# Side-chain preferences at a strand-rich surface of a minor capsid protein

A tyrosine on one strand of the target, a minor capsid protein, was the most distinctive residue of the site: in the starting model, side chains from two helices of a 93-residue minibinder converged on it. Every structure described here, and every gain, loss or lack of effect, was estimated by computation rather than measured.

Target sequence: MIFSSIEYVIGYVQDVLEIPTSTYAQKNTPNAYALVDRTGGVMDYPHDAPEYSVSIYTKSEAKSEELAHVLAIGLKTRPMKDVHVNTCAAPNVFSYGRDDAGYFIWQVSFSLVCNIHDE

Starting binder sequence: HSPREEAREAESREYLANPENRILYRQIRRLVRQFRRQNPGKHLLPNEHIRFVKANLKGVSSETVHRIVAIVLRRIFAGDPGADAAEDAADHH

Computed backbone of the complex, before any changes:
Amino acid sequence: MIFSSIEYVIGYVQDVLEIPTSTYAQKNTPNAYALVDRTGGVMDYPHDAPEYSVSIYTKSEAKSEELAHVLAIGLKTRPMKDVHVNTCAAPNVFSYGRDDAGYFIWQVSFSLVCNIHDE
Amino acid sequence: HSPREEAREAESREYLANPENRILYRQIRRLVRQFRRQNPGKHLLPNEHIRFVKANLKGVSSETVHRIVAIVLRRIFAGDPGADAAEDAADHH
């Protein structure tokens, strides 16, 4: 069975931030939500080294900044605990400002090293 | 203009005071504008820009791509053409 790191990351982010988390924006977007996206990395079976970027959308600049730092801190202090996942690089946090829909967007970028093959 | 927005822009100007960062900024800004022009009328997410830039620009660290794309998009969303013009003028000489 092949391990799905993106499904694991979605669950992790939702647990840490306690906001709706998915890979795509819904038509009826909540006041606060997160989008998980793979933005890089190298696959060398049986290892996967994905880079994920989590974009946090809220209607408050302060709230979006707070949630981004909560996630970044959580990645260090509440690490992913799955036999397939080895946490690696420290996360980076970026501000994208307010989009046309009025959401303040903050992003947390981090990388994993995964063993996707069950032995 | 909020104090947080002004602080973010001041950080951007400090980062781009380094000529190497300004060169990358101009390259990435061109790619971001190209991506948006190729996708008119679409709601484009920040990470879609990141993926496009990484596909079209090699030899730049992931952190640098994210940092610069964030600057480019923040300025696009703010509608602040003066910030780009000031930096372009600074590199004239």

That tyrosine, target Y96, belonged to a strand that ran alongside the binder's fourth helix. The binder's third helix faced a more polar patch, comprising target D37, T39, E51, S53, S55 and Q107, while its N-terminal end reached the helical target residues E61, A62 and E65. All changes were made in the binder, and each variant was compared with its parent, the best design up to that point.

## The fourth helix and the strand opposite

Grafting E63->D onto the parent loosened its predicted grip on the target. The glutamate had rested against target N92, whereas the shorter aspartate hydrogen-bonded to it. Binder R8 also gained a salt bridge to target E61 and a hydrogen bond to target S95. These added polar contacts left the decline unexplained, and the starting design remained the parent.

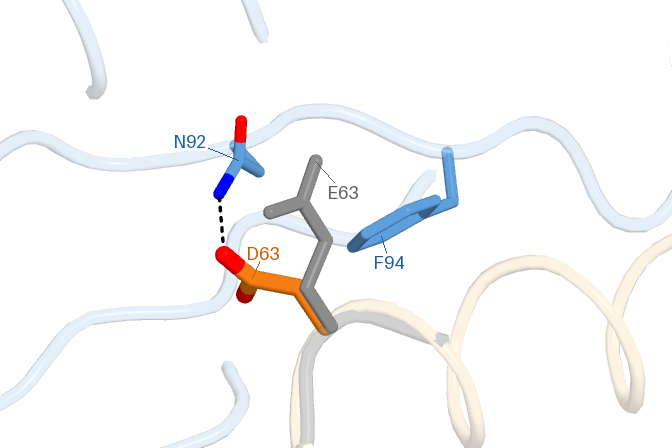
E63->D beside target N92 and F94, with the old side chain gray, the new one orange and target residues blue. Only one of the repeated predictions is pictured each time, with dashes for its possible hydrogen bonds; a bond that most other predictions lack is treated as absent in the text.

The substitution R74->F underperformed the parent by a wide margin in the predictions. The arginine had lain along target Y96 and G97 and hydrogen-bonded to the backbone of target S95. With phenylalanine, no reliable binding arrangement emerged. An aromatic ring could supply bulk, but presumably not the same combination of flexible reach and a polar tip.

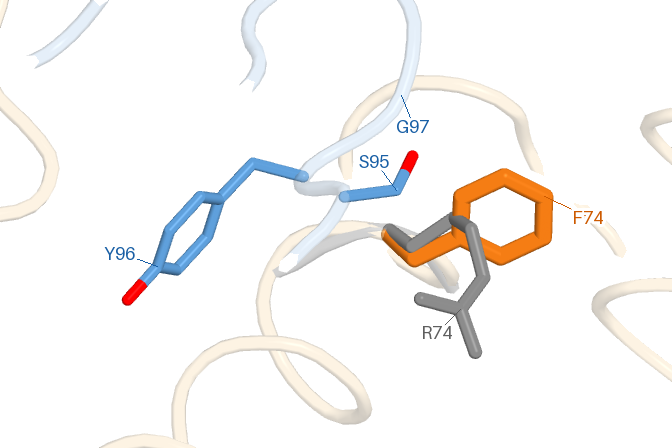
R74->F beside target S95, Y96 and G97.

For E5->R + E63->Q + R74->Y, predicted affinity was lower than the parent's. Binder position 5 went from grazing target E61 to having no persistent contact, while the glutamine both touched and hydrogen-bonded to target N92. The new tyrosine covered target S95, Y96 and G97 without the backbone hydrogen bond, showing that a complex could still be modelled in its absence. Elsewhere, some contacts formed, but binder S2 and N47 lost hydrogen bonds. No single change could be blamed.

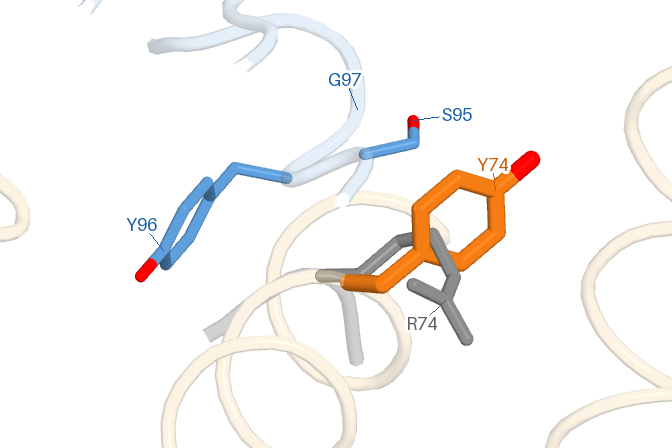
R74->Y beside target S95, Y96 and G97.

With Q34->E + H66->F + F77->A, the binder was predicted to hold the target less well. Position 34 made no lasting contact in either form. The histidine had touched target F94 and hydrogen-bonded to target E51 and Q107; phenylalanine spread over these and target T39, S53 and S109, but could not make those bonds. Alanine at 77 gave up contact with target D99 and scarcely reached target R98. Either loss might have outweighed the broader coverage.

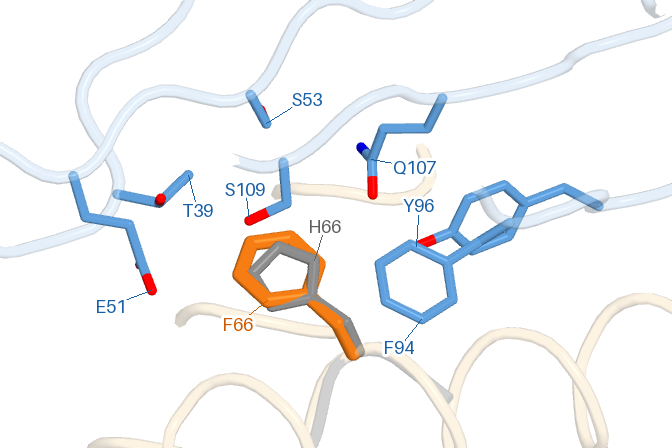
H66->F among target T39, E51, S53, F94, Y96, Q107 and S109.

## The polar patch and the surroundings of target Y96

The next variant, N47->L, was predicted to worsen binding sharply. The asparagine had sat against target D37 and T39, hydrogen-bonding to target S55 and Q107 and to the backbone of target S53. Leucine is similar in size but has no polar group, and the variant could not be placed with confidence. Covering these polar residues without offering them partners was probably costly.

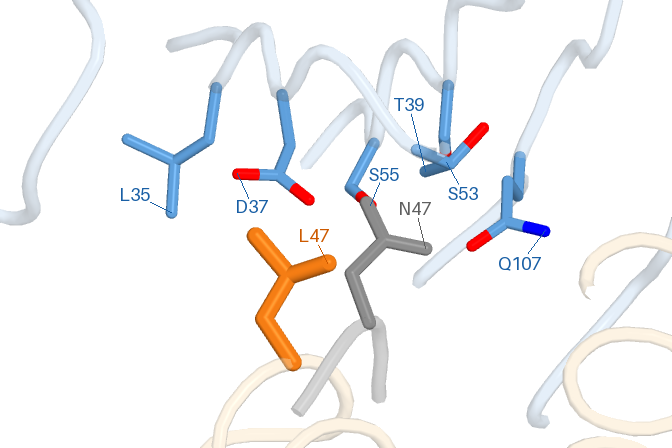
N47->L among target L35, D37, T39, S53, S55 and Q107.

A70->T + R74->Q + F77->W was computed to be strongly unfavorable for binding. The three original residues had followed the target strand, with alanine on Y96, arginine along S95 to G97, and phenylalanine on R98 and D99. The variant yielded no dependable complex, so the effects of enlarging positions 70 and 77 could not be separated from that of shortening position 74.

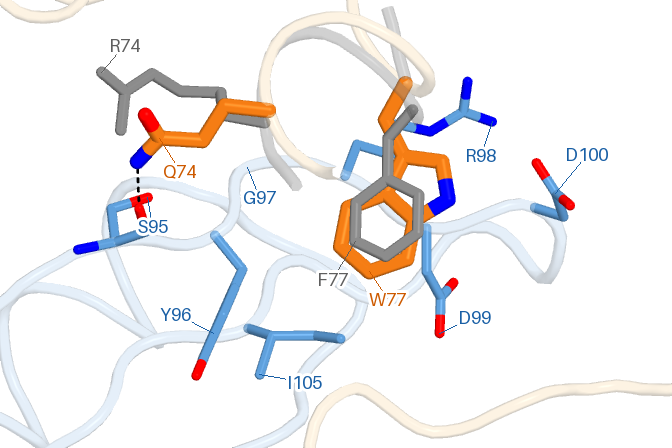
F77->W and R74->Q beside target S95 to D100 and I105.

Introducing E5->K + R8->K + P46->N greatly weakened the modelled hold on the target. In the parent, binder E5 had only brushed target E61, R8 had touched target S95, and P46 had nestled against target Y96 and I105. The variant's placement was uncertain. Exchanging a rigid, nonpolar ring for an amide beside these hydrophobic residues was a plausible cause, although it was never tested alone.

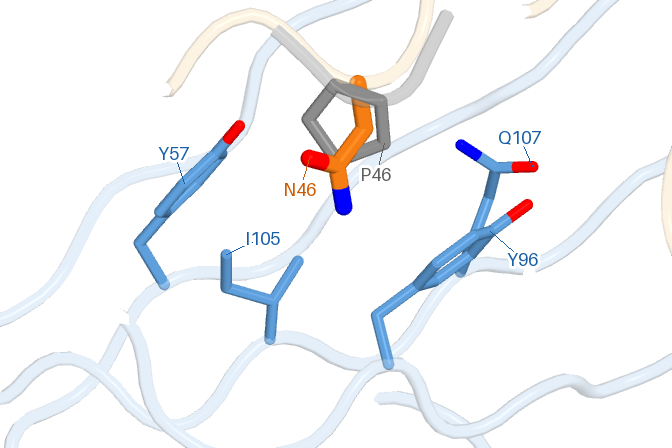
P46->N near target Y57, Y96, I105 and Q107.

On its own, R74->Q ranked far below the parent in predicted binding, and no trustworthy complex was obtained. Glutamine can donate hydrogen bonds, but it is shorter than arginine and uncharged, so polarity alone seemed insufficient opposite target S95 to G97. This change was damaging enough that it could have accounted for the earlier triple variant containing it.

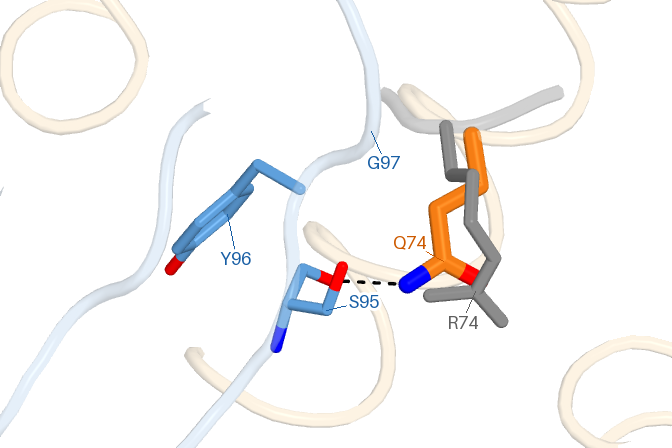
R74->Q beside target S95, Y96 and G97.

The variant R67->A + A70->I + R74->Y had a much lower predicted affinity and no well-defined position on the target. It truncated the arginine that had leaned on target F94, placed a branched side chain where alanine had met target Y96, and again replaced R74. Because tyrosine at 74 had allowed a complex in another combination, suspicion fell on crowding at 70 or the lost contact at 67.

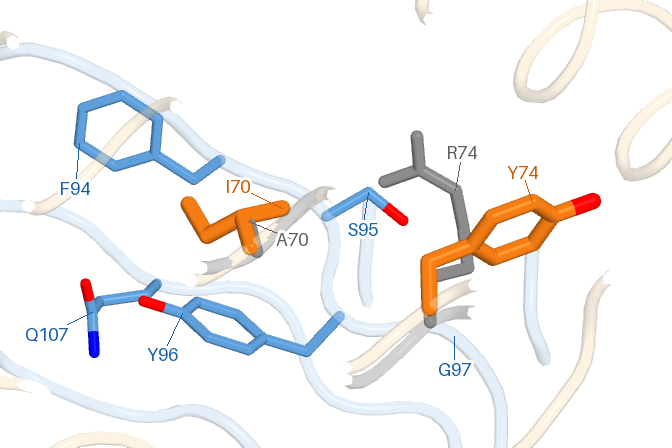
A70->I and R74->Y near target F94 to G97 and Q107, with the variant laid onto the parent's pose.

With S2->P + E5->I + A70->T, the expected grip was far poorer, and the modelling did not settle on a complex. Proline lacked the hydroxyl of the serine that had hydrogen-bonded to target E61, while isoleucine replaced a glutamate that hardly contacted the target. Threonine added a branch opposite target Y96. Tight space at 70 was again a possible explanation, though the N-terminal changes could have contributed.

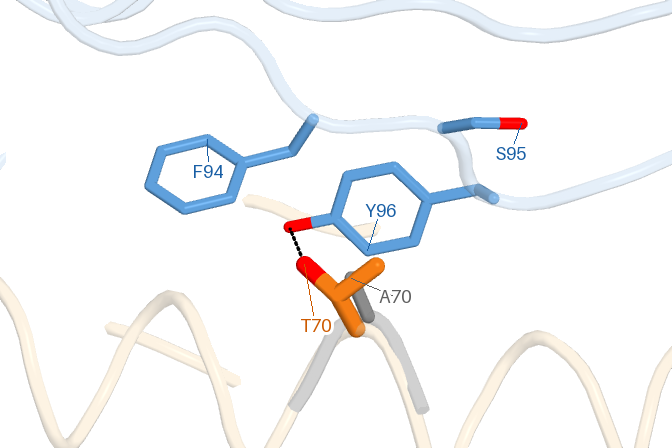
A70->T beside target F94, S95 and Y96.

Another single change, R74->L, worsened predicted binding severely and left the binder without a credible placement. Leucine could mimic part of the arginine's hydrocarbon stem, but neither its reach nor its bond to the backbone of target S95. Together with phenylalanine, glutamine and the tyrosine combinations, it suggested that this position favored length and a charged, hydrogen-bonding tip together.

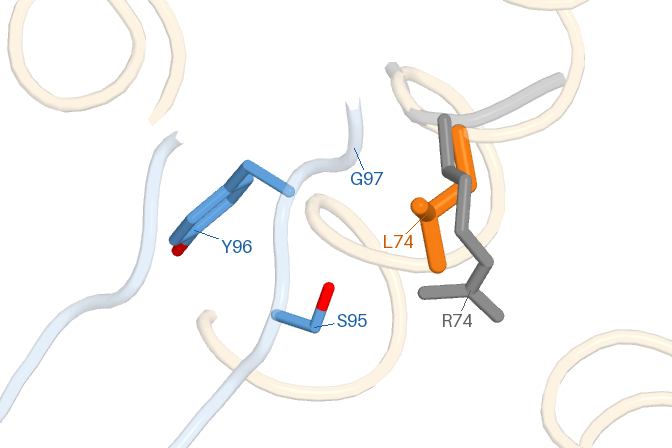
R74->L beside target S95, Y96 and G97.

## Target T39, E51 and the adjoining strands

K54->R was unfavorable for predicted binding. Like the lysine, the arginine formed a salt bridge with target E51 and a hydrogen bond to the backbone of target T39. Nearby, however, binder H66 switched its hydrogen bond from target Q107 to S53. The bulkier charged group may have disturbed the neighboring polar network even while preserving its own contacts.

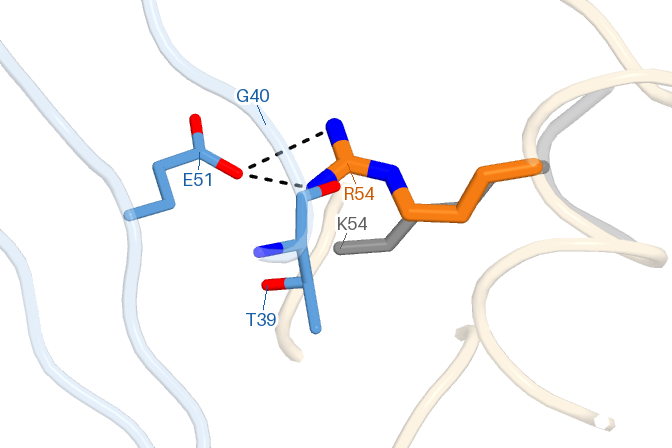
K54->R beside target T39, G40 and E51.

Adding L45->P + K54->R + F77->A to the parent loosened the computed grip. Proline gave up the leucine's contact with target L35 and only skimmed target Y57, and alanine again fell short of covering target R98 and D99. The arginine kept the lysine's partners, but binder N47 lost its hydrogen bonds to target S55 and the S53 backbone. Since K54->R was already detrimental alone, the cost of the other changes remained unclear.

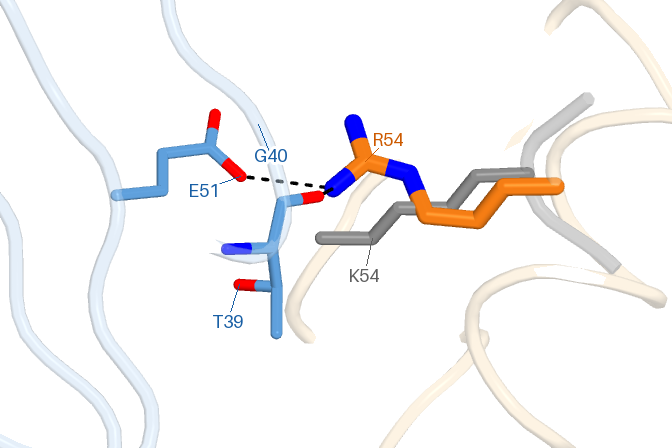
K54->R, as part of the triple variant, beside target T39, G40 and E51.

The set R8->G + H66->N + A70->I fell far short of the parent in the calculations, which gave no convincing complex. Glycine removed the side chain that had touched target S95 and may have destabilized the first helix. Asparagine offered less reach than histidine toward target E51, Q107 and F94, and isoleucine again added bulk against target Y96. Their individual contributions could not be resolved.

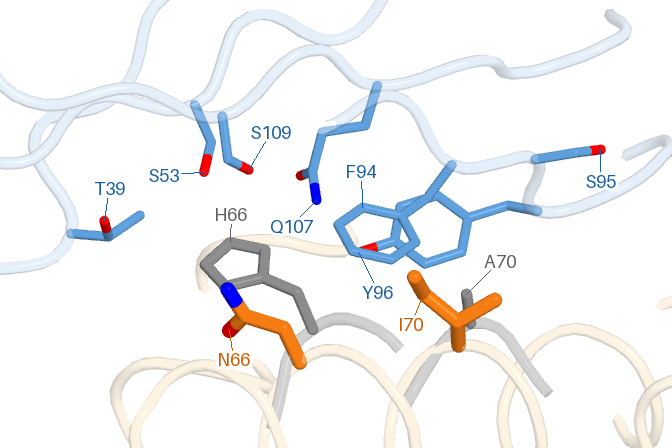
H66->N and A70->I among target T39, S53, F94 to Y96, Q107 and S109.

For N47->I, modelled affinity was far lower, and the binder's position could not be established. Like leucine, isoleucine had no means of replacing the amide's hydrogen bonds to target S53, S55 and Q107. The agreement between two differently branched hydrophobic residues pointed to a need for polar chemistry at this position.

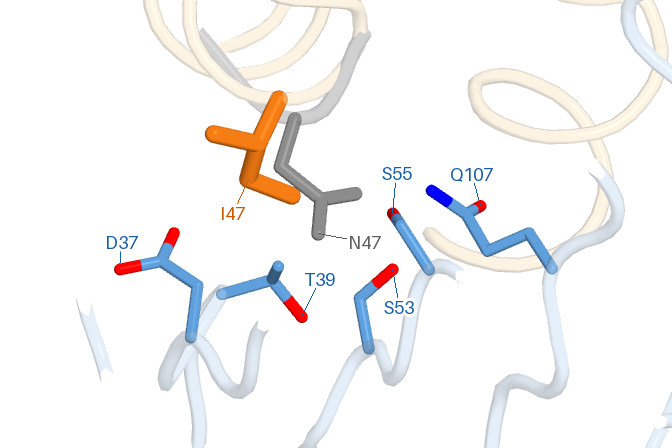
N47->I among target D37, T39, S53, S55 and Q107.

With A70->P, the binder was predicted to grip much more weakly, and no secure arrangement was found. Proline lacks the backbone NH needed within a helix and probably distorted the segment facing target Y96. Every variant replacing this alanine had fared very poorly, consistent with a preference for a small, helix-forming residue, although only proline was tested in isolation.

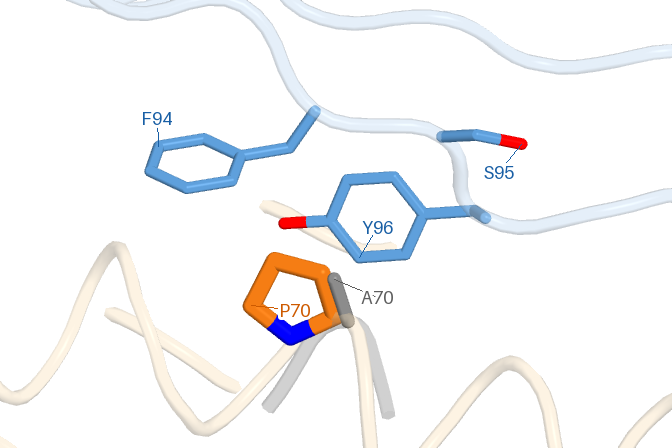
A70->P beside target F94, S95 and Y96.

The change K54->M markedly worsened predicted binding and gave no reliable model of the complex. Methionine retained a long, flexible chain but lacked the amino group that had engaged target E51 and the T39 backbone. Its much larger penalty than arginine's suggested that positive charge mattered most here, with lysine's slimmer tip providing the better fit.

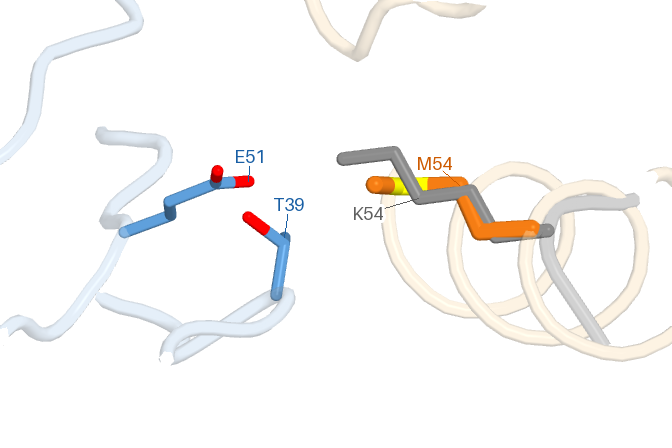
K54->M beside target T39 and E51.

## The margins of the interface

F77->W was favorable for predicted binding. Tryptophan kept the phenylalanine's contacts with target R98 and D99 and extended to target Y96 and I105, so the larger ring probably filled space left open beside them. Binder R8 and E63 gained contacts with target W106 and F94, respectively, while binder L45 drew away from target L35. The benefit had been concealed when this change accompanied A70->T + R74->Q. This variant became the parent.

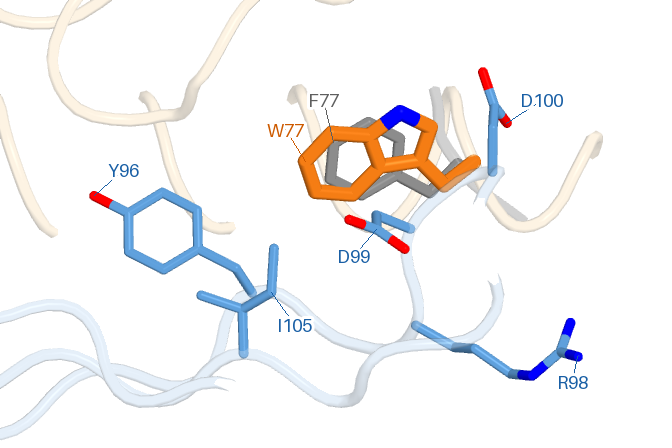
F77->W among target Y96, R98, D99, D100 and I105.

Grafting R8->L + L45->R + V72->T onto that parent improved its predicted grip. Leucine at 8 touched target S95, giving up the salt bridge to target E65 and the contact with target W106 that arginine had made in this parent. At 45, where leucine had only grazed target L35 and Y57, arginine lay against L35 and formed a salt bridge with target D37. Binder N47 and R51 also gained hydrogen bonds, to target D37 and the R38 backbone respectively. Position 72 had no persistent target contact before or after. Closer engagement around D37 was a plausible source of the gain, but no change was isolated, and all three were carried forward.

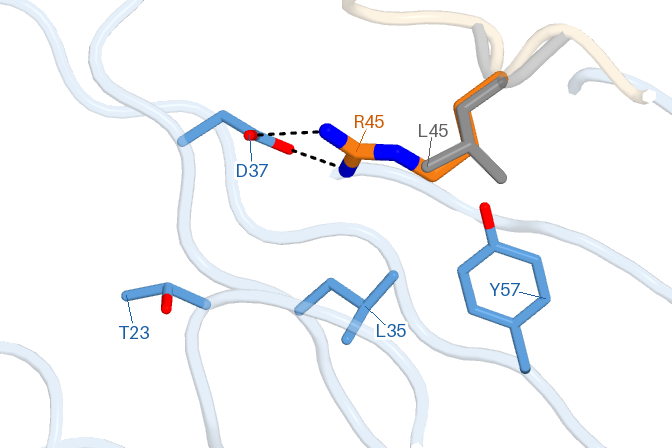
L45->R near target T23, L35, D37 and Y57.

## The interface as a whole

The best design carried R8->L + L45->R + V72->T + F77->W. It was predicted to bind far better than the starting design, and its interface was modelled with confidence.

Final binder sequence: HSPREEALEAESREYLANPENRILYRQIRRLVRQFRRQNPGKHLRPNEHIRFVKANLKGVSSETVHRIVAITLRRIWAGDPGADAAEDAADHH

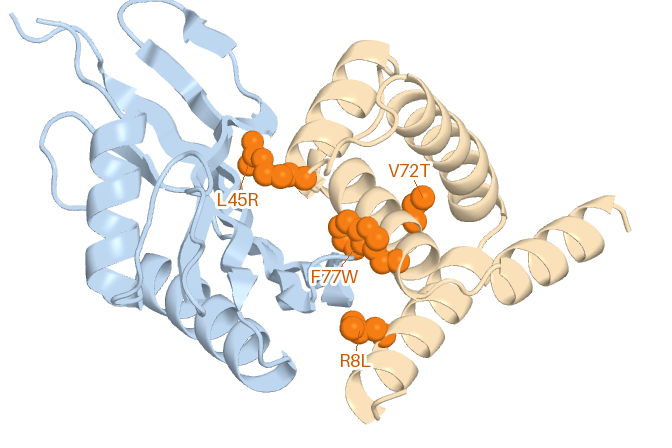
The final complex, with the target pale blue, the binder pale orange and side chains that differ from the start as orange spheres.

The predictions favored a close-fitting enclosure of target Y96, formed by binder P46, A70, L73, R74 and W77. Position 77 benefited from a large aromatic ring that also reached target R98, D99 and I105, whereas position 70 appeared best left as alanine. At 74, no replacement matched arginine, which could both lie along the strand and hydrogen-bond to its backbone.

On the polar patch, the models favored asparagine at binder position 47 and lysine at 54. On the weaker evidence of combined changes, they also favored histidine at 66, facing target F94 and Q107, and arginine at 45, which joined binder R51 in pairing with target D37. The changes to avoid were hydrophobic replacements at 47 and 54, proline and probably branched residues at 70, and loss of arginine at 74. Even the conservative E63->D and K54->R lowered predicted binding, suggesting that this target required the appropriate side-chain length and shape as well as the appropriate charge.